Side-chain replacements in a minibinder for Cys-tRNA(Pro) deacylase

The target is Cys-tRNA(Pro) deacylase from Actinomycetes: MSSAVEAVKATGIEYDVIRHGPVNSAAEAAAARGMEIRDLVKTLVVRRADGDFLFVLVPGDRAVSWPKLRTLLGVNRLSMPDAATAKGATGYERGTITPFGSLRAWPVIADATLRGRTVSLGAGEHGVALRVAADAAVECLGGTFADVTDLTP

The starting binder, our first reference: NNNSNSSSEEEKEEILEFLEEILKEIEKIMNDIEEELKKASGEDKKKLEKILDELEELYFEIKQIEWEFSQ

Predicted starting complex, target first:
Amino acid sequence: MSSAVEAVKATGIEYDVIRHGPVNSAAEAAAARGMEIRDLVKTLVVRRADGDFLFVLVPGDRAVSWPKLRTLLGVNRLSMPDAATAKGATGYERGTITPFGSLRAWPVIADATLRGRTVSLGAGEHGVALRVAADAAVECLGGTFADVTDLTP
Amino acid sequence: NNNSNSSSEEEKEEILEFLEEILKEIEKIMNDIEEELKKASGEDKKKLEKILDELEELYFEIKQIEWEFSQ
């Protein structure tokens, strides 16, 4: 069904597909998944230049640090595309975005605090999440871990 | 006025559409600042860069709310 679920299946890593009813907050999502908010991953689509995107994986209780990310990437400015542009780059609607099964294999940067944790990621469909070990997911996606977030106030 | 008594999914989609409109307005302001940056130098450039950073932070806060509603 979802290209994301097919993609993660093809990697051979351990995963669960969690199907839950509609939710209206991160707290509801965490409860529905039996997980803590910190283990719900936000998948950001970040643009370095026109047509040059990457995924940044951010814990649900943290915010990306744009200064840290700009320094890591060696750029003066980054932006986030609107939903239509992100869909064109990834094939996914807002709220469903995941690096698994994306239209292109964009680079993946995962926040360092995700290391060693079991997390949930988007699955290309509302009300559906992938539960995976962060290390396994990042490895099979060819990604890297980096210190790119701050705690949210 | 609120006619969302019939469906929480319709209310959720209306909120998401409203957030997208706000994001579009912030993008327009950021684009205007980008144009001013082309003309700026020295201290004026640094001030505009700081304002742009603050607007990007606001933009991402709204994207966070959008993410929470999209779960």
């Amino acid at each position: 069904m979802s290209s994301a679920v097919e993609a993660v299946k093809a990697t051979g890593i351990e995963y669960d597909v969690i199907r839950h009813g509609p939710v209206n907050s991160a707290a509801e999502a965490a409860a529905a998944r039996g997980m803590e908010i910190r283990d719900l991953v936000k998948t950001l689509v970040v643009r370095r230049a026109d047509g040059d995107f990457l995924f940044v994986l951010v814990p649900g209780d943290r915010a990306v640090s744009w200064p840290k990310l700009r320094t890591l990437l060696g750029v003066n400015r980054l932006s986030m595309p609107d939903a239509a542009t992100a869909k064109g780059a990834t094939g996914y609607e807002r709220g469903t975005i995941t690096p698994f099964g994306s239209l292109r294999a964009w680079p993946v940067i995962a926040d360092a605090t995700l290391r060693g944790r079991t997390v949930s990621l988007g699955a290309g469909e509302h009300g559906v999440a992938l539960r995976v070990a962060a290390d396994a997911a990042v490895e099979c996606l060819g990604g890297t871990f980096a210190d790119v977030t701050d705690l949210t106030p | 006025n609120n006619n969302s008594n019939s469906s929480s999914e319709e209310e959720k989609e209306e909120i998401l559409e409203f957030l997208e409109e706000i994001l579009k307005e912030i993008e327009k302001i950021m684009n205007d600042i980008e144009e001013e940056l082309k003309k700026a130098s020295g201290e004026d450039k640094k001030k505009l860069e700081k304002i742009l950073d603050e607007l990007e932070e606001l933009y991402f806060e709204i994207k966070q709310i959008e993410w929470e509603f999209s779960q």

All structures and binding outcomes here are computed predictions, not measurements.

What does E13L+L16M+E56R do to the starting binder?

Prediction: The modelled interaction gets weaker, and the variant has no reliable pose. In the reference, binder E13 forms a salt bridge with target R94, binder L16 packs against that arginine, and binder E56 pairs with target R77. Losing both acids and putting a positive charge near R77 are plausible causes, though the replacements cannot be judged separately. The reference stays.

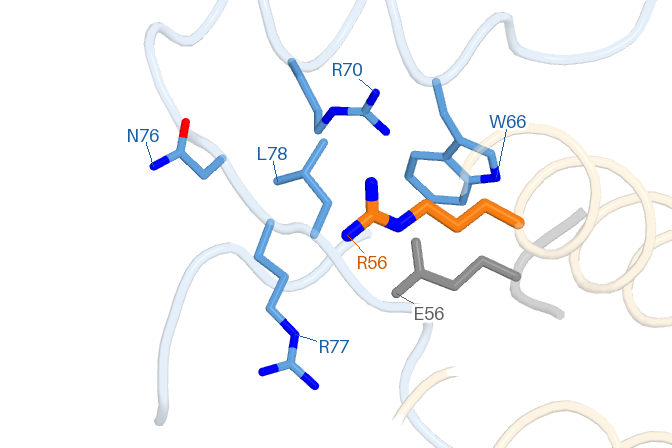
E56R near target W66, R70, N76, R77 and L78, with the old side chain gray, the new one orange and target residues blue. These views use one predicted model apiece and draw its polar contacts as dashes; some don't hold up in repeat predictions, and the text doesn't count them.

How does K12H+L16W compare with the reference?

Prediction: Predicted affinity is about the same. Binder K12 donates a hydrogen bond to the backbone of target V23, whereas histidine only grazes target N24. Tryptophan at binder position 16 lies against target R94, as leucine does. These first-helix positions seem to tolerate change, but the variant is not kept.

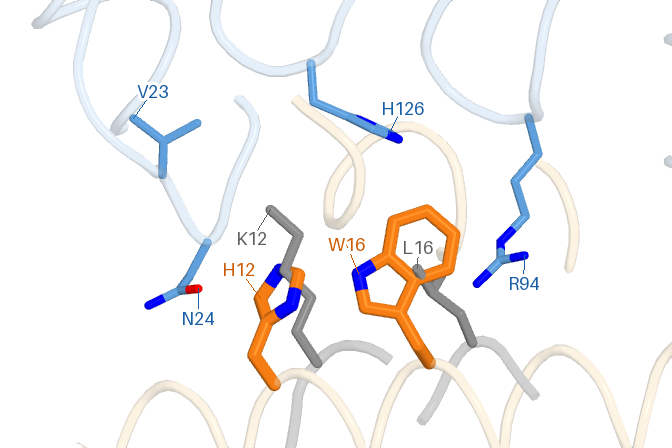
L16W and K12H with target V23, N24, R94 and H126.

What happens with E34D alone?

Prediction: The modelled interaction is essentially unchanged. Aspartate is one carbon shorter than glutamate but still packs against target R77 and forms the salt bridge, so either length appears to serve. The reference keeps E34.

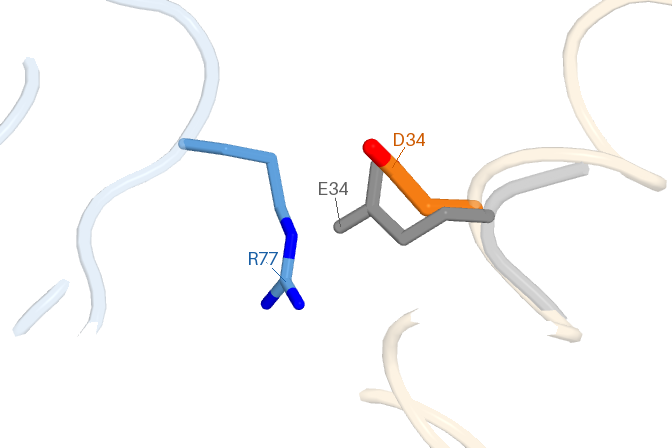
E34D beside target R77, with the old binder laid onto the new pose.

What is the effect of L52E+E56P+Q71N?

Prediction: Predicted affinity falls, and the binder cannot be placed with confidence. Binder L52 has no lasting target contact, but E56 pairs with target R77, and Q71 rests on target A29 and hydrogen-bonds to target R33. Proline removes the charge and may disrupt the second helix, while asparagine may be too short to reach R33. None is carried forward.

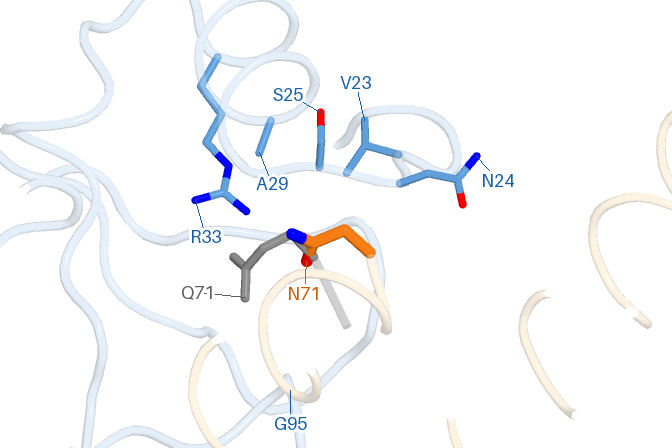
Q71N near target S25, A29 and R33, with the variant laid onto the earlier design's pose.

How does E34D+D53Y+E56V fare?

Prediction: The variant has a weaker modelled interaction and an uncertain pose, so it is dropped. Since E34D is tolerated alone, suspicion falls on the other replacements. Binder D53 lightly touches target R70, and E56 pairs with target R77. Tyrosine and valine strip negative charge from a surface facing these arginines.

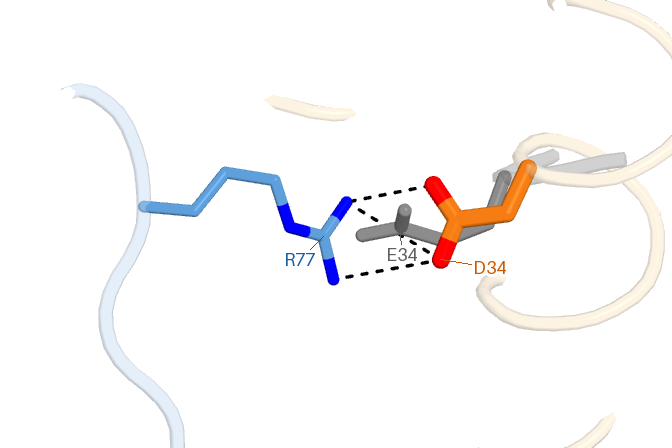
E34D beside target R77.

What follows from the single replacement E66K?

Prediction: Predicted affinity drops, with no dependable pose. Binder E66 only brushes target R94, but charges act at a distance, and lysine probably turns attraction to that arginine into repulsion. Even a marginal contact can mark a sensitive position. E66 stays.

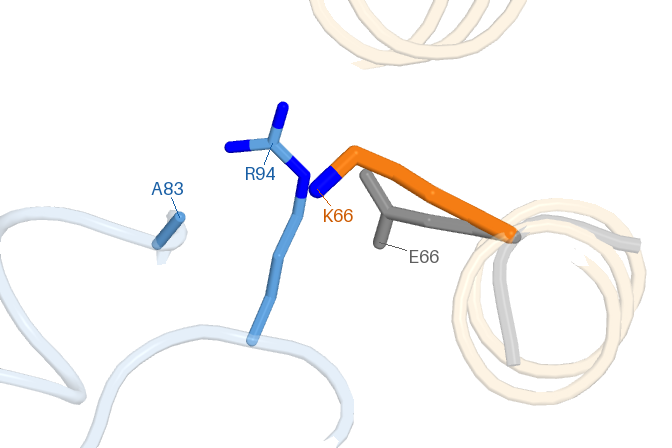
E66K near target A83 and R94, with the variant laid onto the earlier design's pose.

What does E20Q+Y59K+Q64R do?

Prediction: The modelled interaction weakens and the pose becomes unreliable. In the reference, binder E20 grazes target A83 and R94, Y59 grazes target M80, and Q64 packs against and hydrogen-bonds to target K42. Every replacement makes the binder more positive, and arginine beside K42 may be particularly unsuitable. The reference is retained.

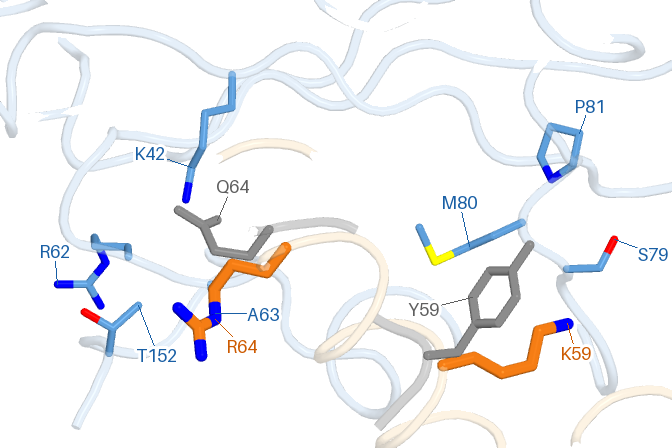
Q64R and Y59K with target K42, R62, M80 and P81.

Where does E34R+Q64L+E68R stand against the reference?

Prediction: Its predicted affinity is lower, and no convincing pose emerges. Binder E34 can no longer pair with target R77 once it is itself an arginine. Leucine cannot make the hydrogen bond from binder Q64 to target K42, and binder E68, which rests on target A26, also reverses charge. Repulsion is a reasonable guess, without singling out one replacement. All are discarded.

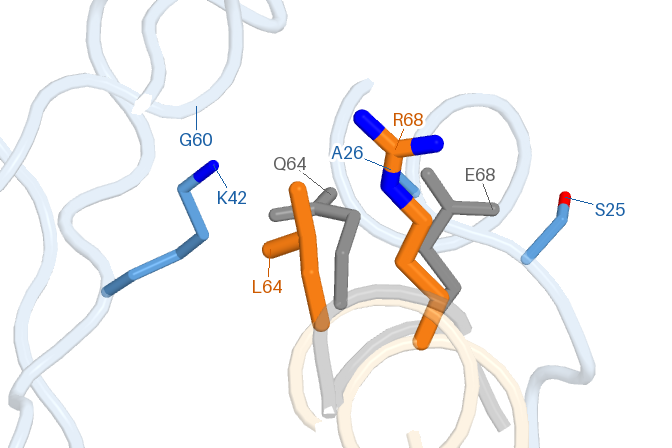
Q64L and E68R near target S25, A26, K42 and G60, with the variant laid onto the earlier design's pose.

What comes of Y59F+E66L+F69P?

Prediction: The modelled interaction is weaker, leaving the binder's placement in doubt. The original residues make only glancing contacts: binder Y59 with target M80, E66 with target R94, and F69 with target V23 and N24. Proline may distort the end of the second helix, and leucine removes an acid near R94. This says little about Y59F itself, and the reference stands.

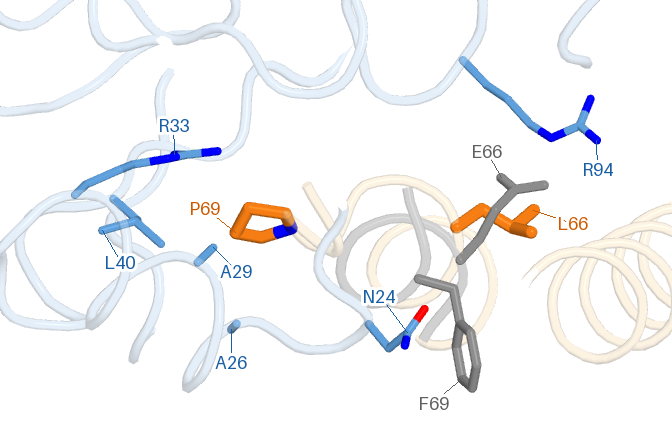
F69P and E66L near target N24, A26, R33 and R94, with the variant laid onto the earlier design's pose.

How does the binder respond to E20Q+F60W+Q71E?

Prediction: Predicted affinity declines, without a trustworthy pose. Binder F60 packs against target W66 and M80, where tryptophan may be too bulky. Binder E20 loses its charge near target R94, while glutamate at 71 could in principle pair with target R33. The cause remains unresolved, and the variant is set aside.

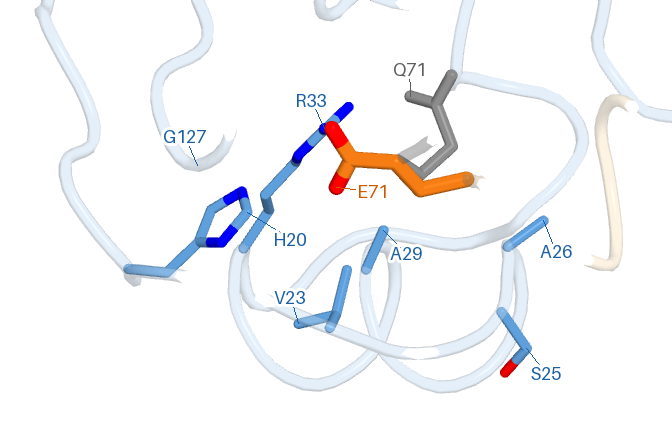
Q71E with target S25, A26, A29 and R33.

What is the outcome of E9P+K63F+Q64L?

Prediction: Predicted affinity holds roughly level. Proline gives up the faint contact of binder E9 with target P22. Phenylalanine at binder position 63 keeps the lysine's contact with target M80 and also reaches target L44. Leucine at 64 still packs against target K42, without the hydrogen bond. Gains and losses may cancel, and the reference is unchanged.

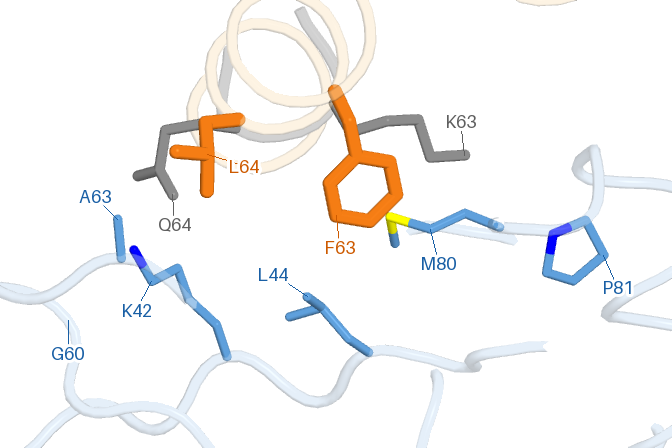
K63F and Q64L with target K42, L44 and M80.

What does F60Y do on its own?

Prediction: The modelled interaction gets stronger. The ring still packs against target W66 and M80, and tyrosine adds a hydrogen bond to W66. Elsewhere, hydrogen bonds appear from binder K12 to target N24, and from binder E68 and Q71 to the backbone of target A26 and G95, respectively. The hydroxyl seems to supply a polar partner while preserving the ring's fit. This variant becomes the reference.

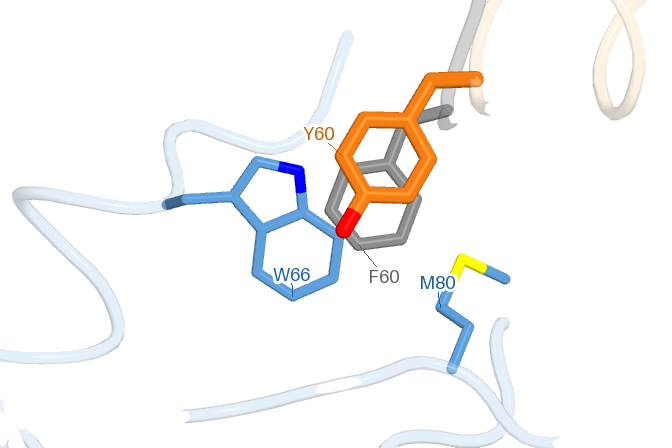
F60Y with target W66 and M80.

How does W67D compare with this reference?

Prediction: Predicted affinity falls sharply, and the model finds no secure pose. Binder W67 spreads across target A26, L40 and K42. Aspartate might seem a partner for the lysine, but it cannot supply that broad nonpolar surface, which likely explains the loss. W67 is kept.

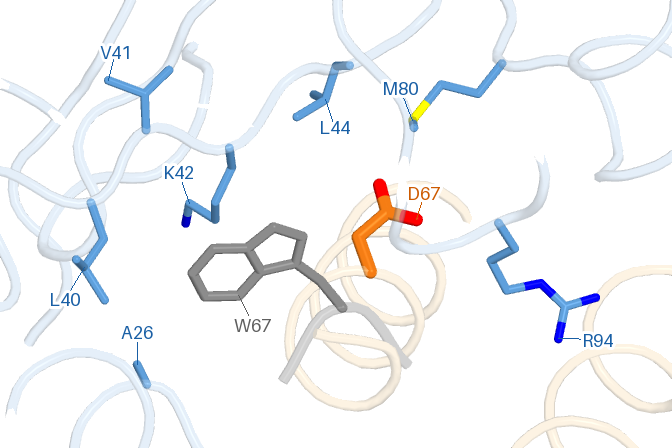
W67D among target A26, L40, V41 and K42.

What happens with E34W+L37I?

Prediction: The modelled interaction becomes much weaker, with an unreliable pose. Neither binder E34 nor L37 touches the target steadily in the current reference, so lost contacts do not explain the result. The pair is not adopted here.

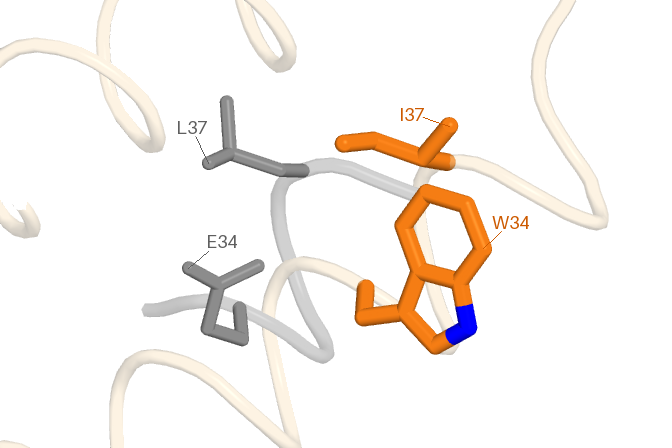
E34W and L37I, with no target residue close enough to be drawn.

What is the effect of Y59F+K63W?

Prediction: Predicted affinity rises greatly. Binder Y59 only skims target M80 and P81, whereas phenylalanine packs against M80. Tryptophan at 63 extends the lysine's contact with M80 to target K42 and L44. Binder E20 also settles on target A83 and hydrogen-bonds to its backbone, although it comes close to the like-charged target D82. Binder W67 loses contact with target A26 and L40, and Q71 with target A29. Better coverage of the nonpolar patch probably outweighs these costs, with credit going to the pair. This is the new reference.

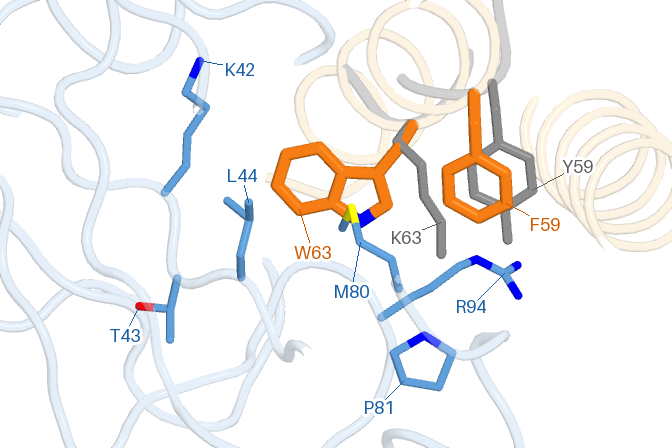
K63W and Y59F with target K42, L44, M80 and P81.

What does E20I change?

Prediction: The modelled interaction gets weaker. Isoleucine removes the like charge near target D82 and packs against target R94, and binder E66 gains a salt bridge with R94. However, the packing and backbone hydrogen bond at target A83 disappear, as does the contact of binder K24 with D82. Those contacts appear to be worth more than the gains, and E20 stays.

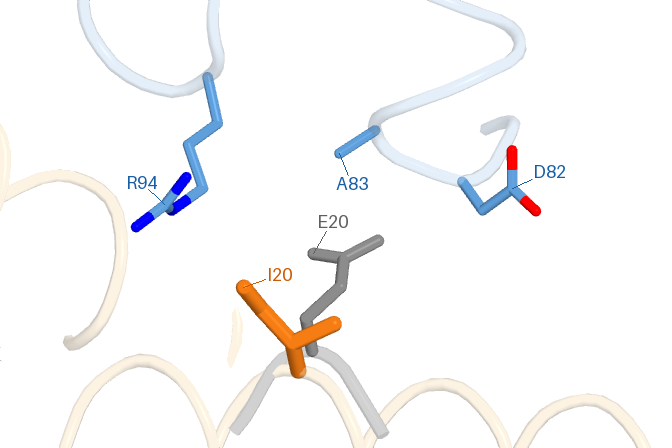
E20I with target D82, A83 and R94.

How does E49D+E56N+Q64L fare?

Prediction: Predicted affinity rises. Binder position 49, previously without a steady contact, now forms a salt bridge with target R77. Asparagine at 56 stays against target W66 but trades salt bridges with target R70 and R77 for a hydrogen bond to the backbone of target L78. Binder D53 picks up the pairing with R70. Leucine at 64 keeps its packing on target K42 and loses the hydrogen bond. Position 56 thus seems not to need an acid when neighbours attend to the arginines. All three replacements enter the reference.

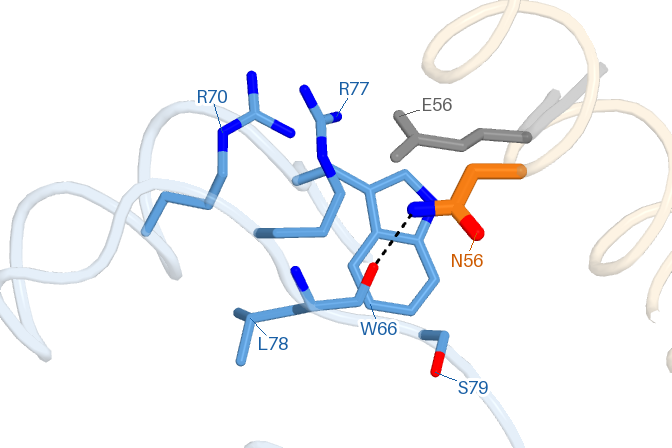
E56N with target W66, R70, R77, L78 and S79.

What results from E34W+L37I+D53N?

Prediction: The modelled interaction strengthens. Binder E34 only grazes target R77, but tryptophan packs against target R47, A49 and R77 and hydrogen-bonds to target S79. Isoleucine at 37 also reaches R77. Asparagine at 53 exchanges salt bridges with target R70 and R77 for packing against both, plus hydrogen bonds to the backbone of target N76 and L78. Binder E27 shifts from target R47 to P81 and D82, while binder K12 and N56 lose their hydrogen bonds to target N24 and L78. E34W+L37I greatly lowers predicted affinity in the earlier setting, so its value seems to depend on D53N, the replacements adopted in between, or both. The variant is kept.

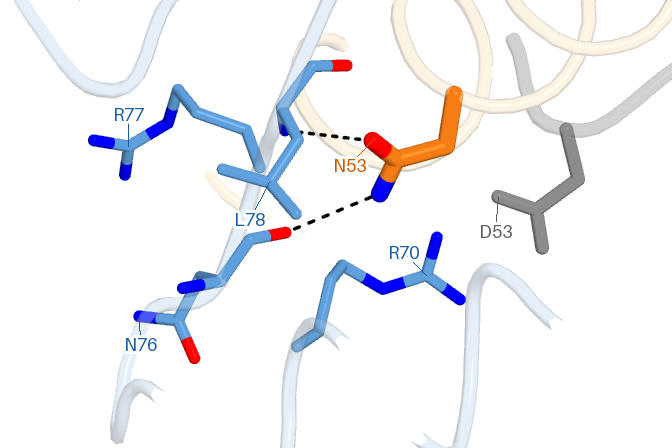
D53N with target R70, N76, R77 and L78.

This last variant is the best overall, with a confidently modelled interface and far higher predicted affinity than the start. It carries E34W+L37I+E49D+D53N+E56N+Y59F+F60Y+K63W+Q64L.

Its sequence: NNNSNSSSEEEKEEILEFLEEILKEIEKIMNDIWEEIKKASGEDKKKLDKILNELNELFYEIWLIEWEFSQ

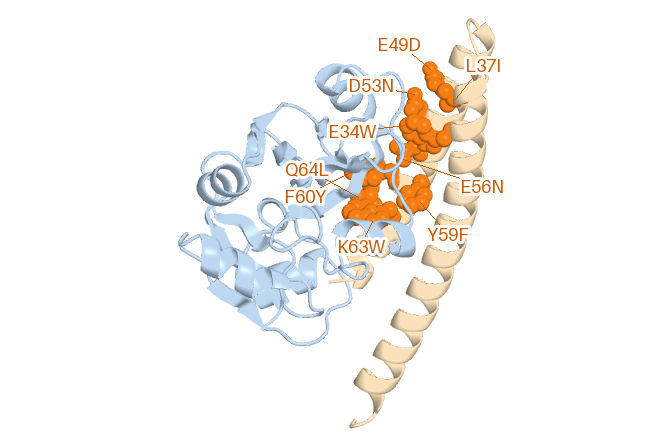
The final complex, with the target pale blue, the binder pale orange and the side chains that differ from the start as orange spheres.

The predictions favor an aromatic face on the binder's second helix: F59, Y60, W63 and W67 together cover target K42, L44, W66 and M80. The clearest single-position evidence supports tyrosine at 60, which in the final complex hydrogen-bonds to the backbone of target V64, and a large ring at 67. Leucine is acceptable at 64.

Around target R70 and R77, the predictions favor an acid at binder position 49, asparagines at 53 and 56 that bond to the target backbone, and packing from W34 and I37. These are supported only in combination. Binder E20 is best kept against target A83, and the final design retains E13 and E66 near target R94.

The predictions argue against lysine at binder position 66, aspartate at 67 and isoleucine at 20. Less directly, since the evidence comes from combined replacements, they discourage prolines in the second helix and added positive charge facing the target's arginines and lysine.